# Fitting a minibinder to an actinomycete Aha1-like protein

The starting design is a helical minibinder of 63 residues, and the modelling cannot say with confidence how it sits on its target. That target is an Activator of Hsp90 ATPase homologue 1/2-like C-terminal domain-containing protein from Actinomycetes, possibly represented here by just one domain. All structures and binding effects below are computed, not measured.

Target sequence: MTTTETTAQTIRIAIRATPERVWQALTDGDVTPSYYLGFEAHYDDLTPGAPYSYTAGGGDMITGEVLEADAGRQLRSTFNGHWDPAVAELPESVVTFGIQDPFMPMPGVTVLTCRHEGLPDTEIAHHLEIGWVSILSGLKTLLETGQPMSGPRA

Starting binder: LTDKEAYKIAKKVAREYAKENGIKETIFLAHPLAAQYAVYYLKEFKKSGAKNYEKFLKKQLLN

The predicted pose of the binder on its target:
Amino acid sequence: MTTTETTAQTIRIAIRATPERVWQALTDGDVTPSYYLGFEAHYDDLTPGAPYSYTAGGGDMITGEVLEADAGRQLRSTFNGHWDPAVAELPESVVTFGIQDPFMPMPGVTVLTCRHEGLPDTEIAHHLEIGWVSILSGLKTLLETGQPMSGPRA
Amino acid sequence: LTDKEAYKIAKKVAREYAKENGIKETIFLAHPLAAQYAVYYLKEFKKSGAKNYEKFLKKQLLN
């Protein structure tokens, strides 16, 4: 008998920004390098089945296809990481960015959820969460202050 | 120096950083630190006039 197990990671934050501004930051490759580990997003088409990528250093770091794009509400896509052979060996997974109002009314505040599912129960897969923590923290800093959380040393 | 060569060098230096700082290899492999180095430091390296990218990166991060 063969059993396949997958896991999910969920990170949720609150940001003082509009849903529209959060959406732009998630999808605009001019913005993503400032918070997304230096990766430039390429969303030429935001319709189901359209390919997307994130690039750095002249190469693809993430590839996949858009599964759902509801502007200002949800971006769901497949995920294939390429920055190391050990990551590239992971099976294709799914990432969902959910953009929601806070459960209590808080003017000017948006809740952003990053859910990464379909990952194997391996140590490398679990550690991808560290990247998401950095990405979401960087996005919050950028949108609330206008400055990246980190940058090149002087 | 090509972007691919720069990425290779950055990955080597990042692995050394991980060892020196007790960072588990699985954390290093899961987190694309080398891409960050390639993006941020390659431009600075080219501006600096330095000849050895690996040595330049080590100066920026190790010790």
């Amino acid at each position: 008998m063969t059993t396949t197990e997958t896991t999910a990671q969920t990170i949720r934050i609150a940001i003082r920004a509009t849903p529209e501004r959060v959406w732009q930051a998630l999808t605009d490759g001019d913005v993503t390098p400032s918070y997304y580990l230096g990766f430039e997003a390429h969303y030429d088409d935001l319709t189901p089945g359209a390919p997307y990528s994130y690039t750095a250093g002249g190469g693809d770091m993430i590839t996949g296809e858009v599964l759902e794009a509801d502007a200002g509400r949800q971006l769901r896509s497949t995920f294939n990481g390429h920055w190391d052979p050990a990551v590239a060996e992971l099976p294709e997974s799914v990432v969902t960015f959910g953009i929601q109002d806070p459960f209590m009314p808080m003017p000017g505040v948006t809740v952003l959820t990053c859910r990464h599912e379909g990952l194997p129960d391996t140590e490398i897969a679990h550690h991808l969460e560290i990247g998401w923590v950095s990405i979401l923290s960087g996005l919050k800093t950028l949108l609330e202050t206008g400055q990246p959380m980190s940058g090149p040393r002087a | 120096l090509t972007d691919k060569e720069a990425y290779k060098i950055a990955k080597k230096v990042a692995r050394e950083y991980a060892k020196e700082n007790g960072i588990k290899e699985t954390i290093f492999l899961a987190h694309p630190l080398a891409a960050q180095y390639a993006v941020y430091y390659l431009k600075e390296f080219k501006k600096s006039g330095a000849k050895n990218y690996e040595k330049f990166l080590k100066k920026q991060l190790l010790n």

Each variant is built from the best design so far, the incumbent, and compared with it. Mutations always refer to the binder.

## The second helix and the loop after it

The first variant combines p.Leu29His in the second helix with p.Tyr53Phe in the fourth. Computed binding goes up, and this design becomes the incumbent. It has a defined pose, in which binder His29 rests against target Asp84 and hydrogen-bonds to it, while its backbone bonds to target Trp83. Binder Phe53 makes no lasting contact. Removing a greasy leucine from beside an acid is a plausible explanation, although neither mutation is tested alone.

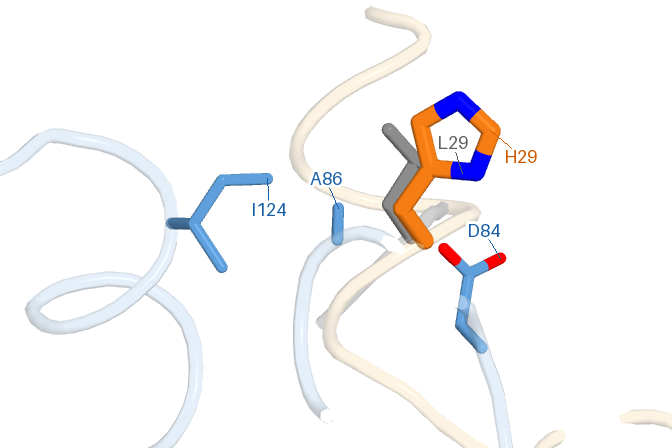
The p.Leu29His site with target Asp84, Ala86 and Ile124, showing the old side chain in gray, the new one in orange and target residues in blue. Here and below, any dashes link polar atoms that lie close in one sampled model; a bond that most other predictions lack is treated as absent in the text.

Pairing p.Tyr7Met in the first helix with p.Thr26Tyr in the second is predicted to impair binding severely. In the incumbent, Tyr7 lies against target Gly57 and Met61, while Thr26 hydrogen-bonds to target Glu123 and His127 and touches Ile124. The variant cannot be placed reliably. A tyrosine may be too long to reproduce threonine's close polar contacts, but losing the ring at position 7 could also matter.

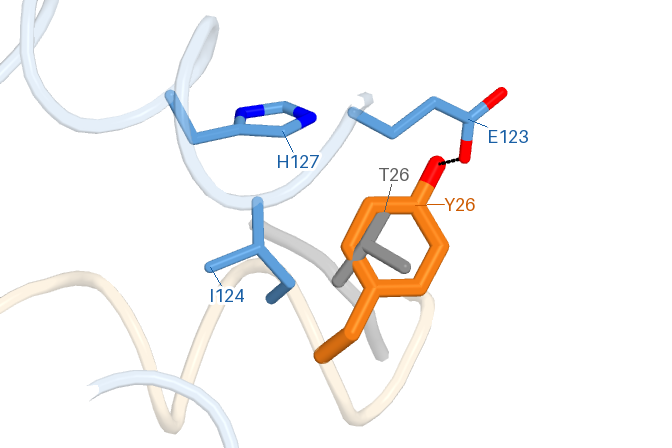
The p.Thr26Tyr mutation beside target Glu123, Ile124 and His127.

With p.His31Val and p.Pro32Leu, both in the loop between the second and third helices, computed binding falls sharply. Binder His31 normally meets target Leu37 and Ile130, and binder Pro32 nestles among target Leu37, Phe39 and Trp83. Both replacements are hydrophobic, like this patch, yet no convincing pose remains. Shape seems to count as well as greasiness.

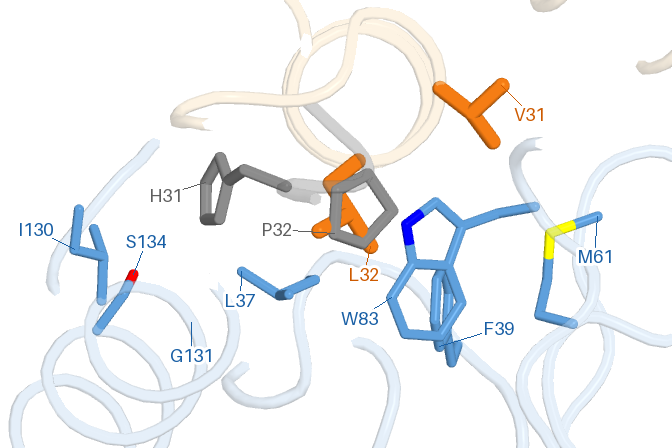
Mutations p.His31Val and p.Pro32Leu among target residues including Leu37, Phe39, Trp83 and Ile130.

Next come p.His29Phe and, in the third helix, p.Ala35Arg. They bring a large drop in predicted binding and leave the pose uncertain. Phenylalanine cannot make histidine's hydrogen bond to target Asp84, and arginine puts a long, charged chain where a methyl group met target Phe39. Either mismatch could be responsible.

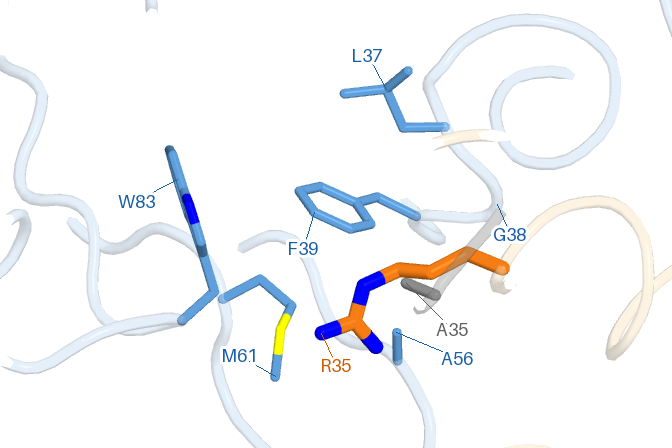
The p.Ala35Arg site, with target Leu37, Phe39, Met61 and Trp83 among its neighbours.

## Around target Phe39 and Met61

Combining p.Asp3Glu in the first helix with p.Ala35Ile leaves computed binding about level, so the incumbent stays. Either acid at position 3 only grazes target Gly57 and Gly58. Binder Ile35 keeps the contact with target Phe39 and reaches Met61, but binder Tyr7, Tyr40 and Glu44 lose touch with target Met61, Ser150 and Pro152, respectively. The gains and losses may cancel.

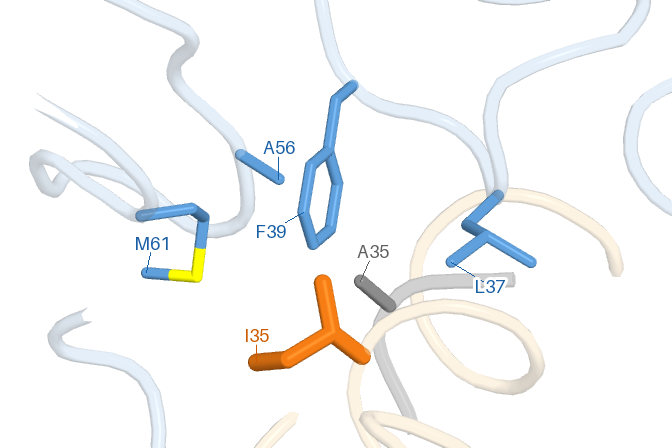
The p.Ala35Ile mutation with target Leu37, Phe39, Ala56 and Met61.

Two isoleucines enter the loop through p.His31Ile and p.Pro32Ile, and computed binding goes down steeply. There is no dependable pose to compare with the old contacts at target Leu37, Phe39, Trp83 and Ile130. Isoleucine branches close to the backbone and lacks proline's ring, so it may favor a different loop shape.

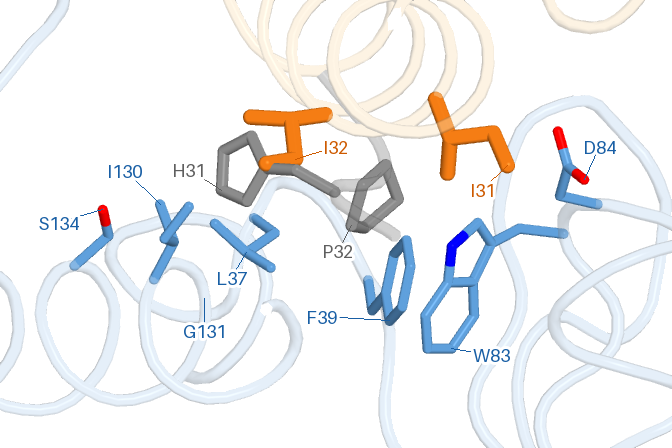
Mutations p.His31Ile and p.Pro32Ile, laid onto the earlier design's pose, near target Leu37, Phe39, Trp83 and Ile130.

A variant carrying p.Asp3His and p.Pro32Val is predicted to bind far less well, and its position on the target is unresolved. Binder Asp3 only skims target Gly57 and Gly58, whereas Pro32 sits in the hydrophobic patch. That makes the proline the likelier cause, though this pair cannot prove it.

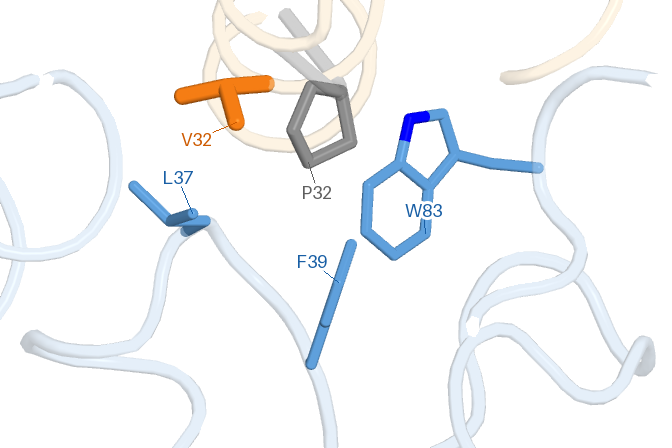
The p.Pro32Val site against target Leu37, Phe39 and Trp83.

In the first helix, p.Asp3Leu and p.Tyr7Asn together lower computed binding, and the pose again becomes doubtful. A short, polar asparagine cannot offer the broad face that tyrosine lays on target Gly57 and Met61. Both variants that replace binder Tyr7 fare worse, which suggests the ring is useful, but each includes another mutation.

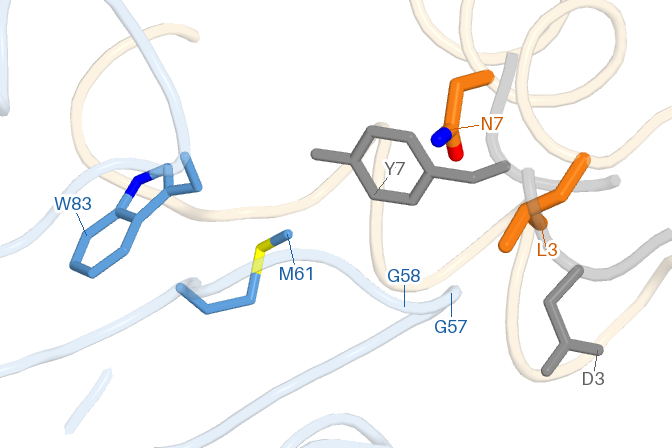
Mutations p.Asp3Leu and p.Tyr7Asn beside target Gly57, Gly58, Met61 and Trp83.

On its own, p.Pro32Val is predicted to impair binding greatly. This isolates the proline: swapping it for a hydrophobic residue of similar size is enough to lose the defined pose. Its ring probably does double duty, fitting target Leu37, Phe39 and Trp83 while restraining the binder's backbone at the turn.

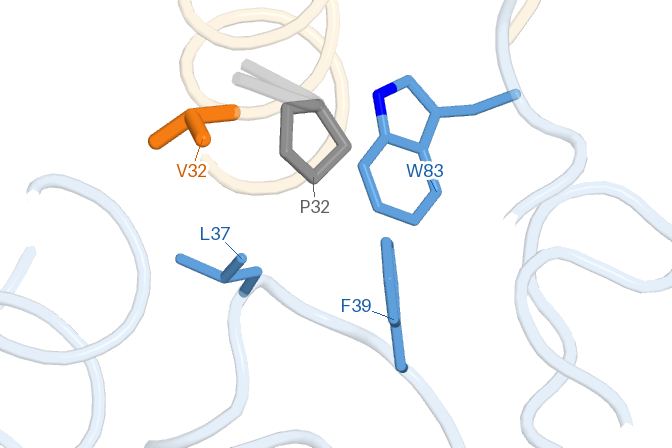
The lone p.Pro32Val mutation with target Leu37, Phe39 and Trp83.

When p.Pro32Asn is joined by p.Gln36Ile in the third helix, computed binding drops a long way. Binder Pro32 and Gln36 both lean on target Leu37 in the incumbent, and their replacements have no trustworthy placement. Asparagine often suits turns, but its amide is probably a poor partner for this nonpolar surface. The isoleucine's share is unknown.

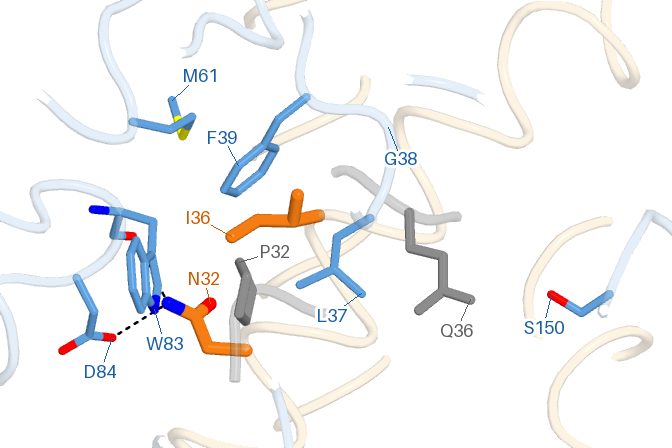
Mutations p.Pro32Asn and p.Gln36Ile near target Leu37, Gly38, Phe39, Trp83 and Ser150.

## The edges at target Asp84, Pro152 and Glu123

The single mutation p.His29Ala is predicted to improve binding and is carried forward. Alanine retains the backbone hydrogen bond to target Trp83 and still touches Asp84. The side-chain hydrogen bond disappears, as does binder Thr26's contact with target Ile124, so the contacts do not explain the gain. Histidine's bond is evidently dispensable, and a small residue that favors helices may simply suit this spot.

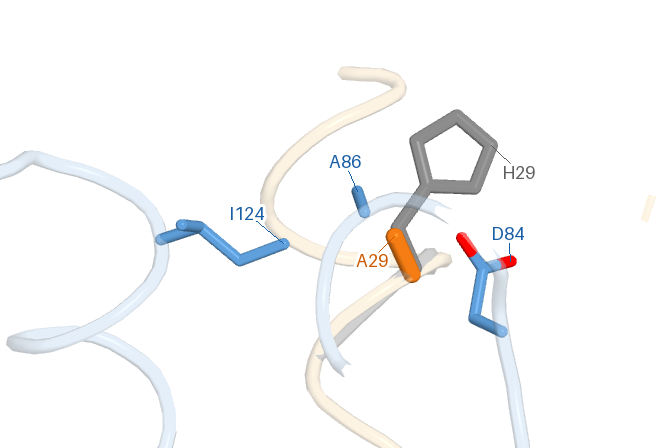
The p.His29Ala site with target Asp84, Ala86 and Ile124.

Along the third helix, p.Val39His and p.Tyr40Ile raise computed binding, giving a new incumbent. Binder Val39 had no persistent partner, but His39 reaches target Pro33 and Gly38 and hydrogen-bonds to the Pro33 backbone. Binder Ile40 covers target Gly151 and Pro152, as tyrosine did. The added contacts point toward the longer, polar histidine, although the credit belongs to the pair.

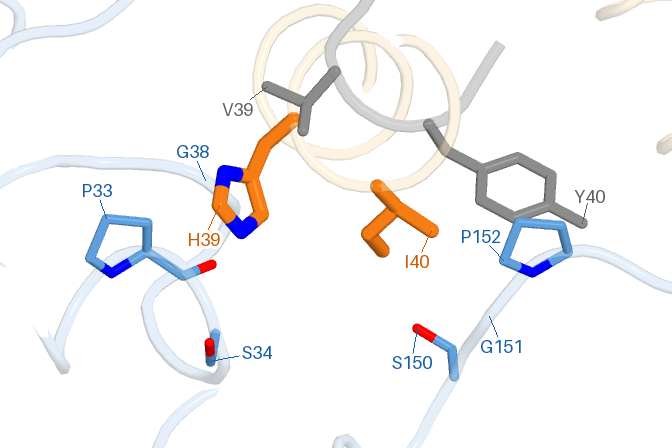
Mutations p.Val39His and p.Tyr40Ile with target Pro33, Ser34, Gly38 and Ser150 through Pro152.

Introducing p.Pro32Ile with p.Tyr41Leu sends computed binding far down and leaves no clear pose. Binder Tyr41, in the third helix, has no regular target contact at this stage. Losing the proline's fit against target Leu37, Phe39 and Trp83 would match the earlier results, though position 41 may contribute.

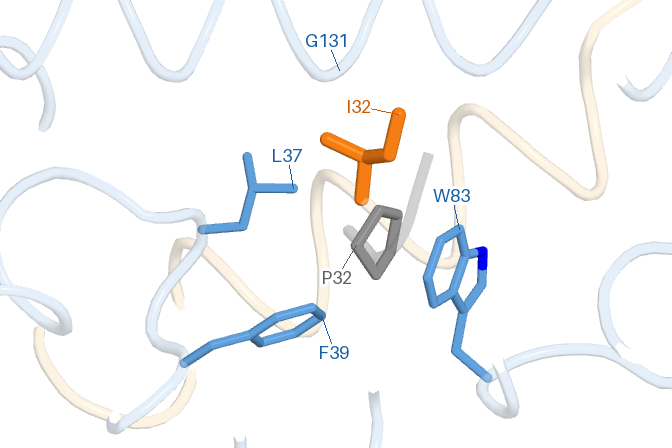
The p.Pro32Ile mutation among target Leu37, Phe39, Trp83 and Gly131.

For p.Thr26Asn alone, the prediction is a large loss of binding. The incumbent's Thr26 touches target Glu123 and hydrogen-bonds to it, while the variant has no secure placement. Asparagine can also form hydrogen bonds, so polarity seems insufficient. The exact position of threonine's hydroxyl and methyl groups probably matters.

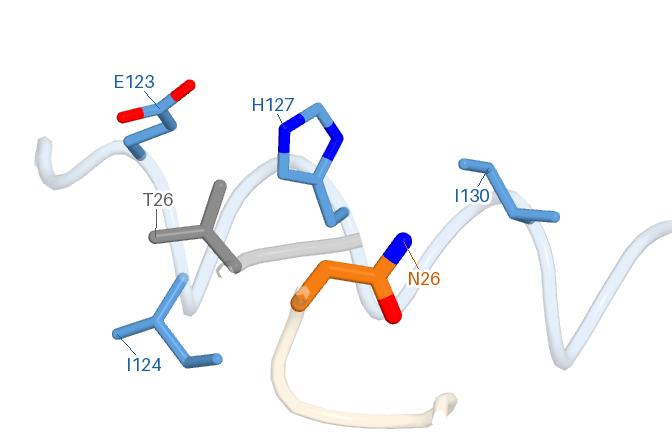
The p.Thr26Asn variant laid onto the earlier design's pose, beside target Glu123, Ile124, His127 and Ile130.

Another variant couples p.Tyr41Leu with p.Gln60Tyr in the fourth helix. Computed binding goes down heavily. Neither position consistently touches the target before or after, so direct contacts offer no explanation. An effect on the packing of the binder's own helices is one possibility.

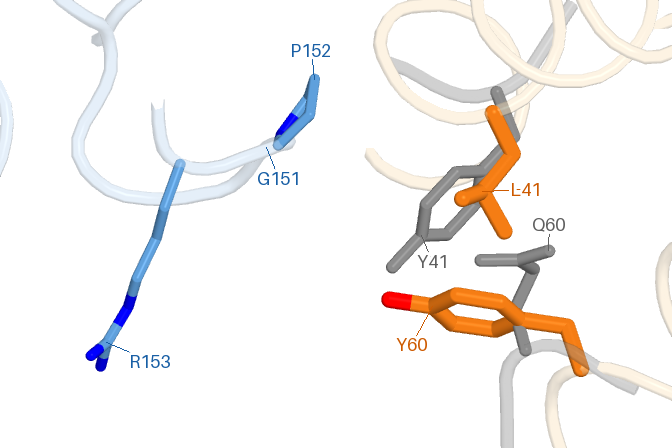
Mutations p.Tyr41Leu and p.Gln60Tyr with target Gly151, Pro152 and Arg153.

## Around target Leu37 and Ile130

Together, p.Gln36Leu and p.Gln60Glu are predicted to improve binding, and both join the incumbent. Like glutamine before it, binder Leu36 rests on target Leu37, with a hydrogen bond between their backbones. Binder Glu60 just brushes target Arg153, and binder Lys11 gains a hydrogen bond to the backbone of target Trp83. A better hydrophobic match at position 36 and a weak charge attraction at 60 could each help.

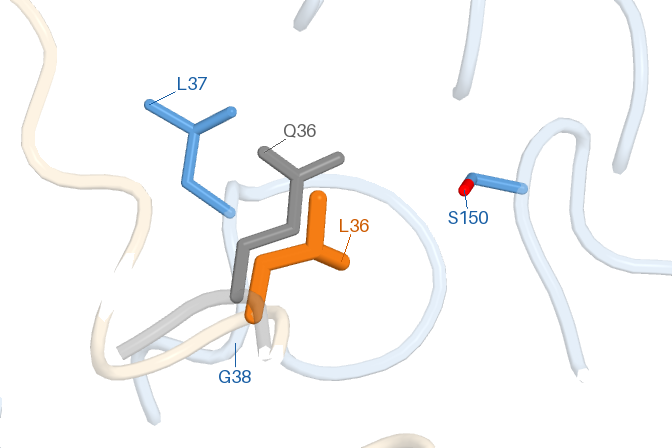
The p.Gln36Leu site beside target Leu37, Gly38 and Ser150.

With p.His31Phe in the loop and p.Ala38Arg in the third helix, computed binding goes up, and both are kept. Where histidine touched only target Ile130 in the incumbent, phenylalanine also reaches Leu37, Gly131 and Ser134. Binder Arg38 extends to target Gly57, which alanine did not reach. Elsewhere, binder Ile27 picks up target Ile130, while binder Lys11 loses its bond and Ala35 its contact with target Gly38. The nonpolar ring may fill this surface better, but its effect cannot be separated from arginine's.

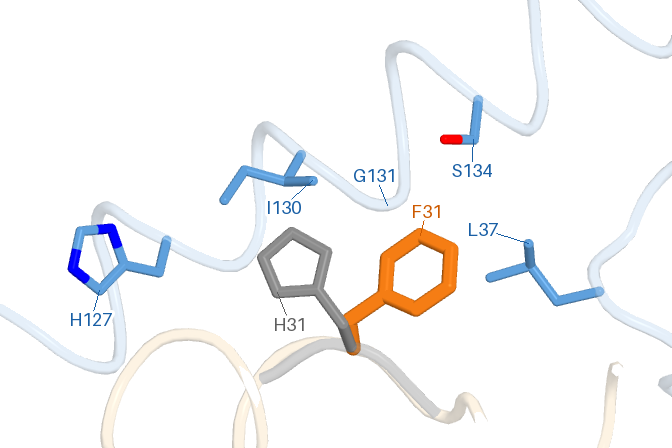
The p.His31Phe mutation with target Leu37, His127, Ile130, Gly131 and Ser134.

Adding rings through p.Leu36Phe and p.Ile40His is predicted to impair binding substantially. Binder Phe36 keeps leucine's interactions with target Leu37 and adds Ser150. Binder His40 bonds to the backbone of target Ser150 but lies against only Gly151, whereas isoleucine spanned Ser150 through Pro152. Binder Tyr41 gains target Gly151, yet binder Tyr7, Ala30 and Arg38 lose target Met61, Leu128 and Gly57, respectively. The new rings may tilt the binder, gaining local contacts at the expense of distant ones.

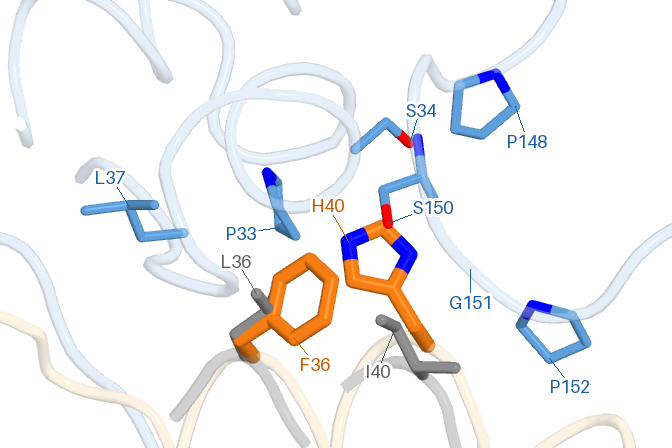
Mutations p.Leu36Phe and p.Ile40His near target Pro33, Leu37 and Ser150 through Pro152.

Shortening two side chains with p.Phe31Thr and p.Arg38Val leaves predicted binding essentially unchanged, and the incumbent stands. Binder Thr31 touches only target Ile130, and Val38 has no stable partner. Binder Lys11 and Ala35 recover their contacts with target Trp83 and Gly38, while binder His39 trades its bond to target Pro33 and its contact with Gly38 for a contact with Ser34. This resettling may offset the losses, and it shows that the phenylalanine and arginine pair is not the only workable choice.

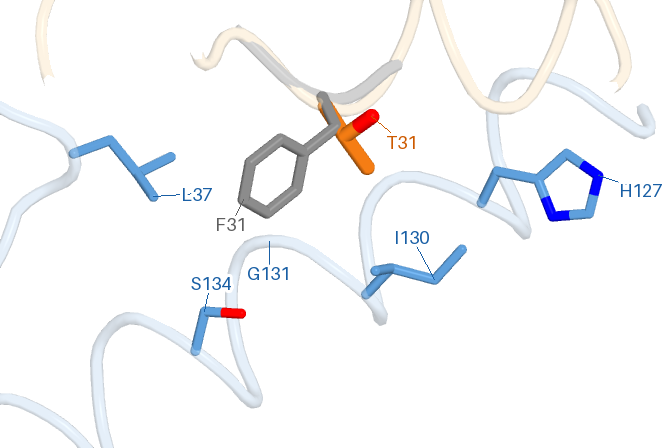
The p.Phe31Thr site with target Leu37, His127, Ile130, Gly131 and Ser134.

## The whole interface

The best design overall carries p.Leu29Ala, p.His31Phe, p.Gln36Leu, p.Ala38Arg, p.Val39His, p.Tyr40Ile, p.Tyr53Phe and p.Gln60Glu. Its computed binding is far better than the starting design's, and its interface is modelled with confidence.

Final binder: LTDKEAYKIAKKVAREYAKENGIKETIFAAFPLAALYRHIYLKEFKKSGAKNFEKFLKKELLN

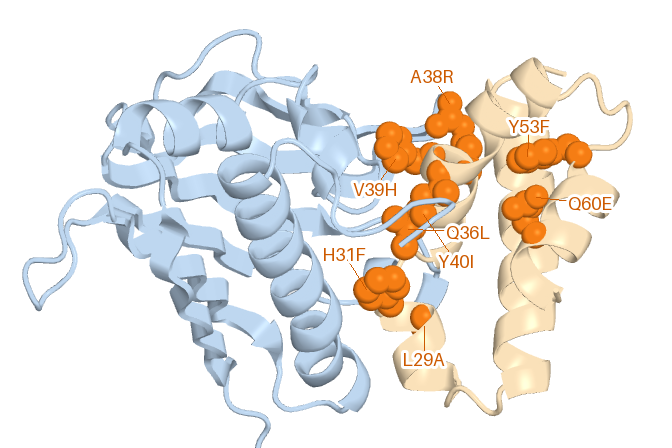
The final complex, with the target in pale blue, the binder in pale orange and side chains that differ from the start as orange spheres.

The predictions favor a binder that presents a proline turn to target Leu37, Phe39 and Trp83. Binder Pro32 and Thr26 have the clearest support, since a single substitution at either sharply reduces computed binding. The threonine supplies a compact hydrogen-bonding side chain beside target Glu123 and His127, and binder Lys24 adds a salt bridge to that glutamate. At binder position 29, small alanine is preferred to histidine, with the backbone providing the bond to target Trp83.

The other preferences rest on paired mutations. On the binder, they favor tyrosine at 7 against target Gly57 and Met61, alanine or isoleucine at 35 against target Phe39, and leucine at 36 against target Leu37. Histidine at 39 can reach the target's Pro33 backbone, and isoleucine at 40 suits its Ser150 to Pro152 stretch. Phenylalanine at 31 with arginine at 38 does well, though threonine with valine does about as well.

The predictions argue against replacing binder Pro32 or Thr26, and against putting rings at both 36 and 40 in place of leucine and isoleucine. More tentatively, they discourage arginine at 35 and the removal of binder Tyr7 or Tyr41. They favor side chains that preserve the fit of the whole binder, since a new local contact can come with losses across the interface.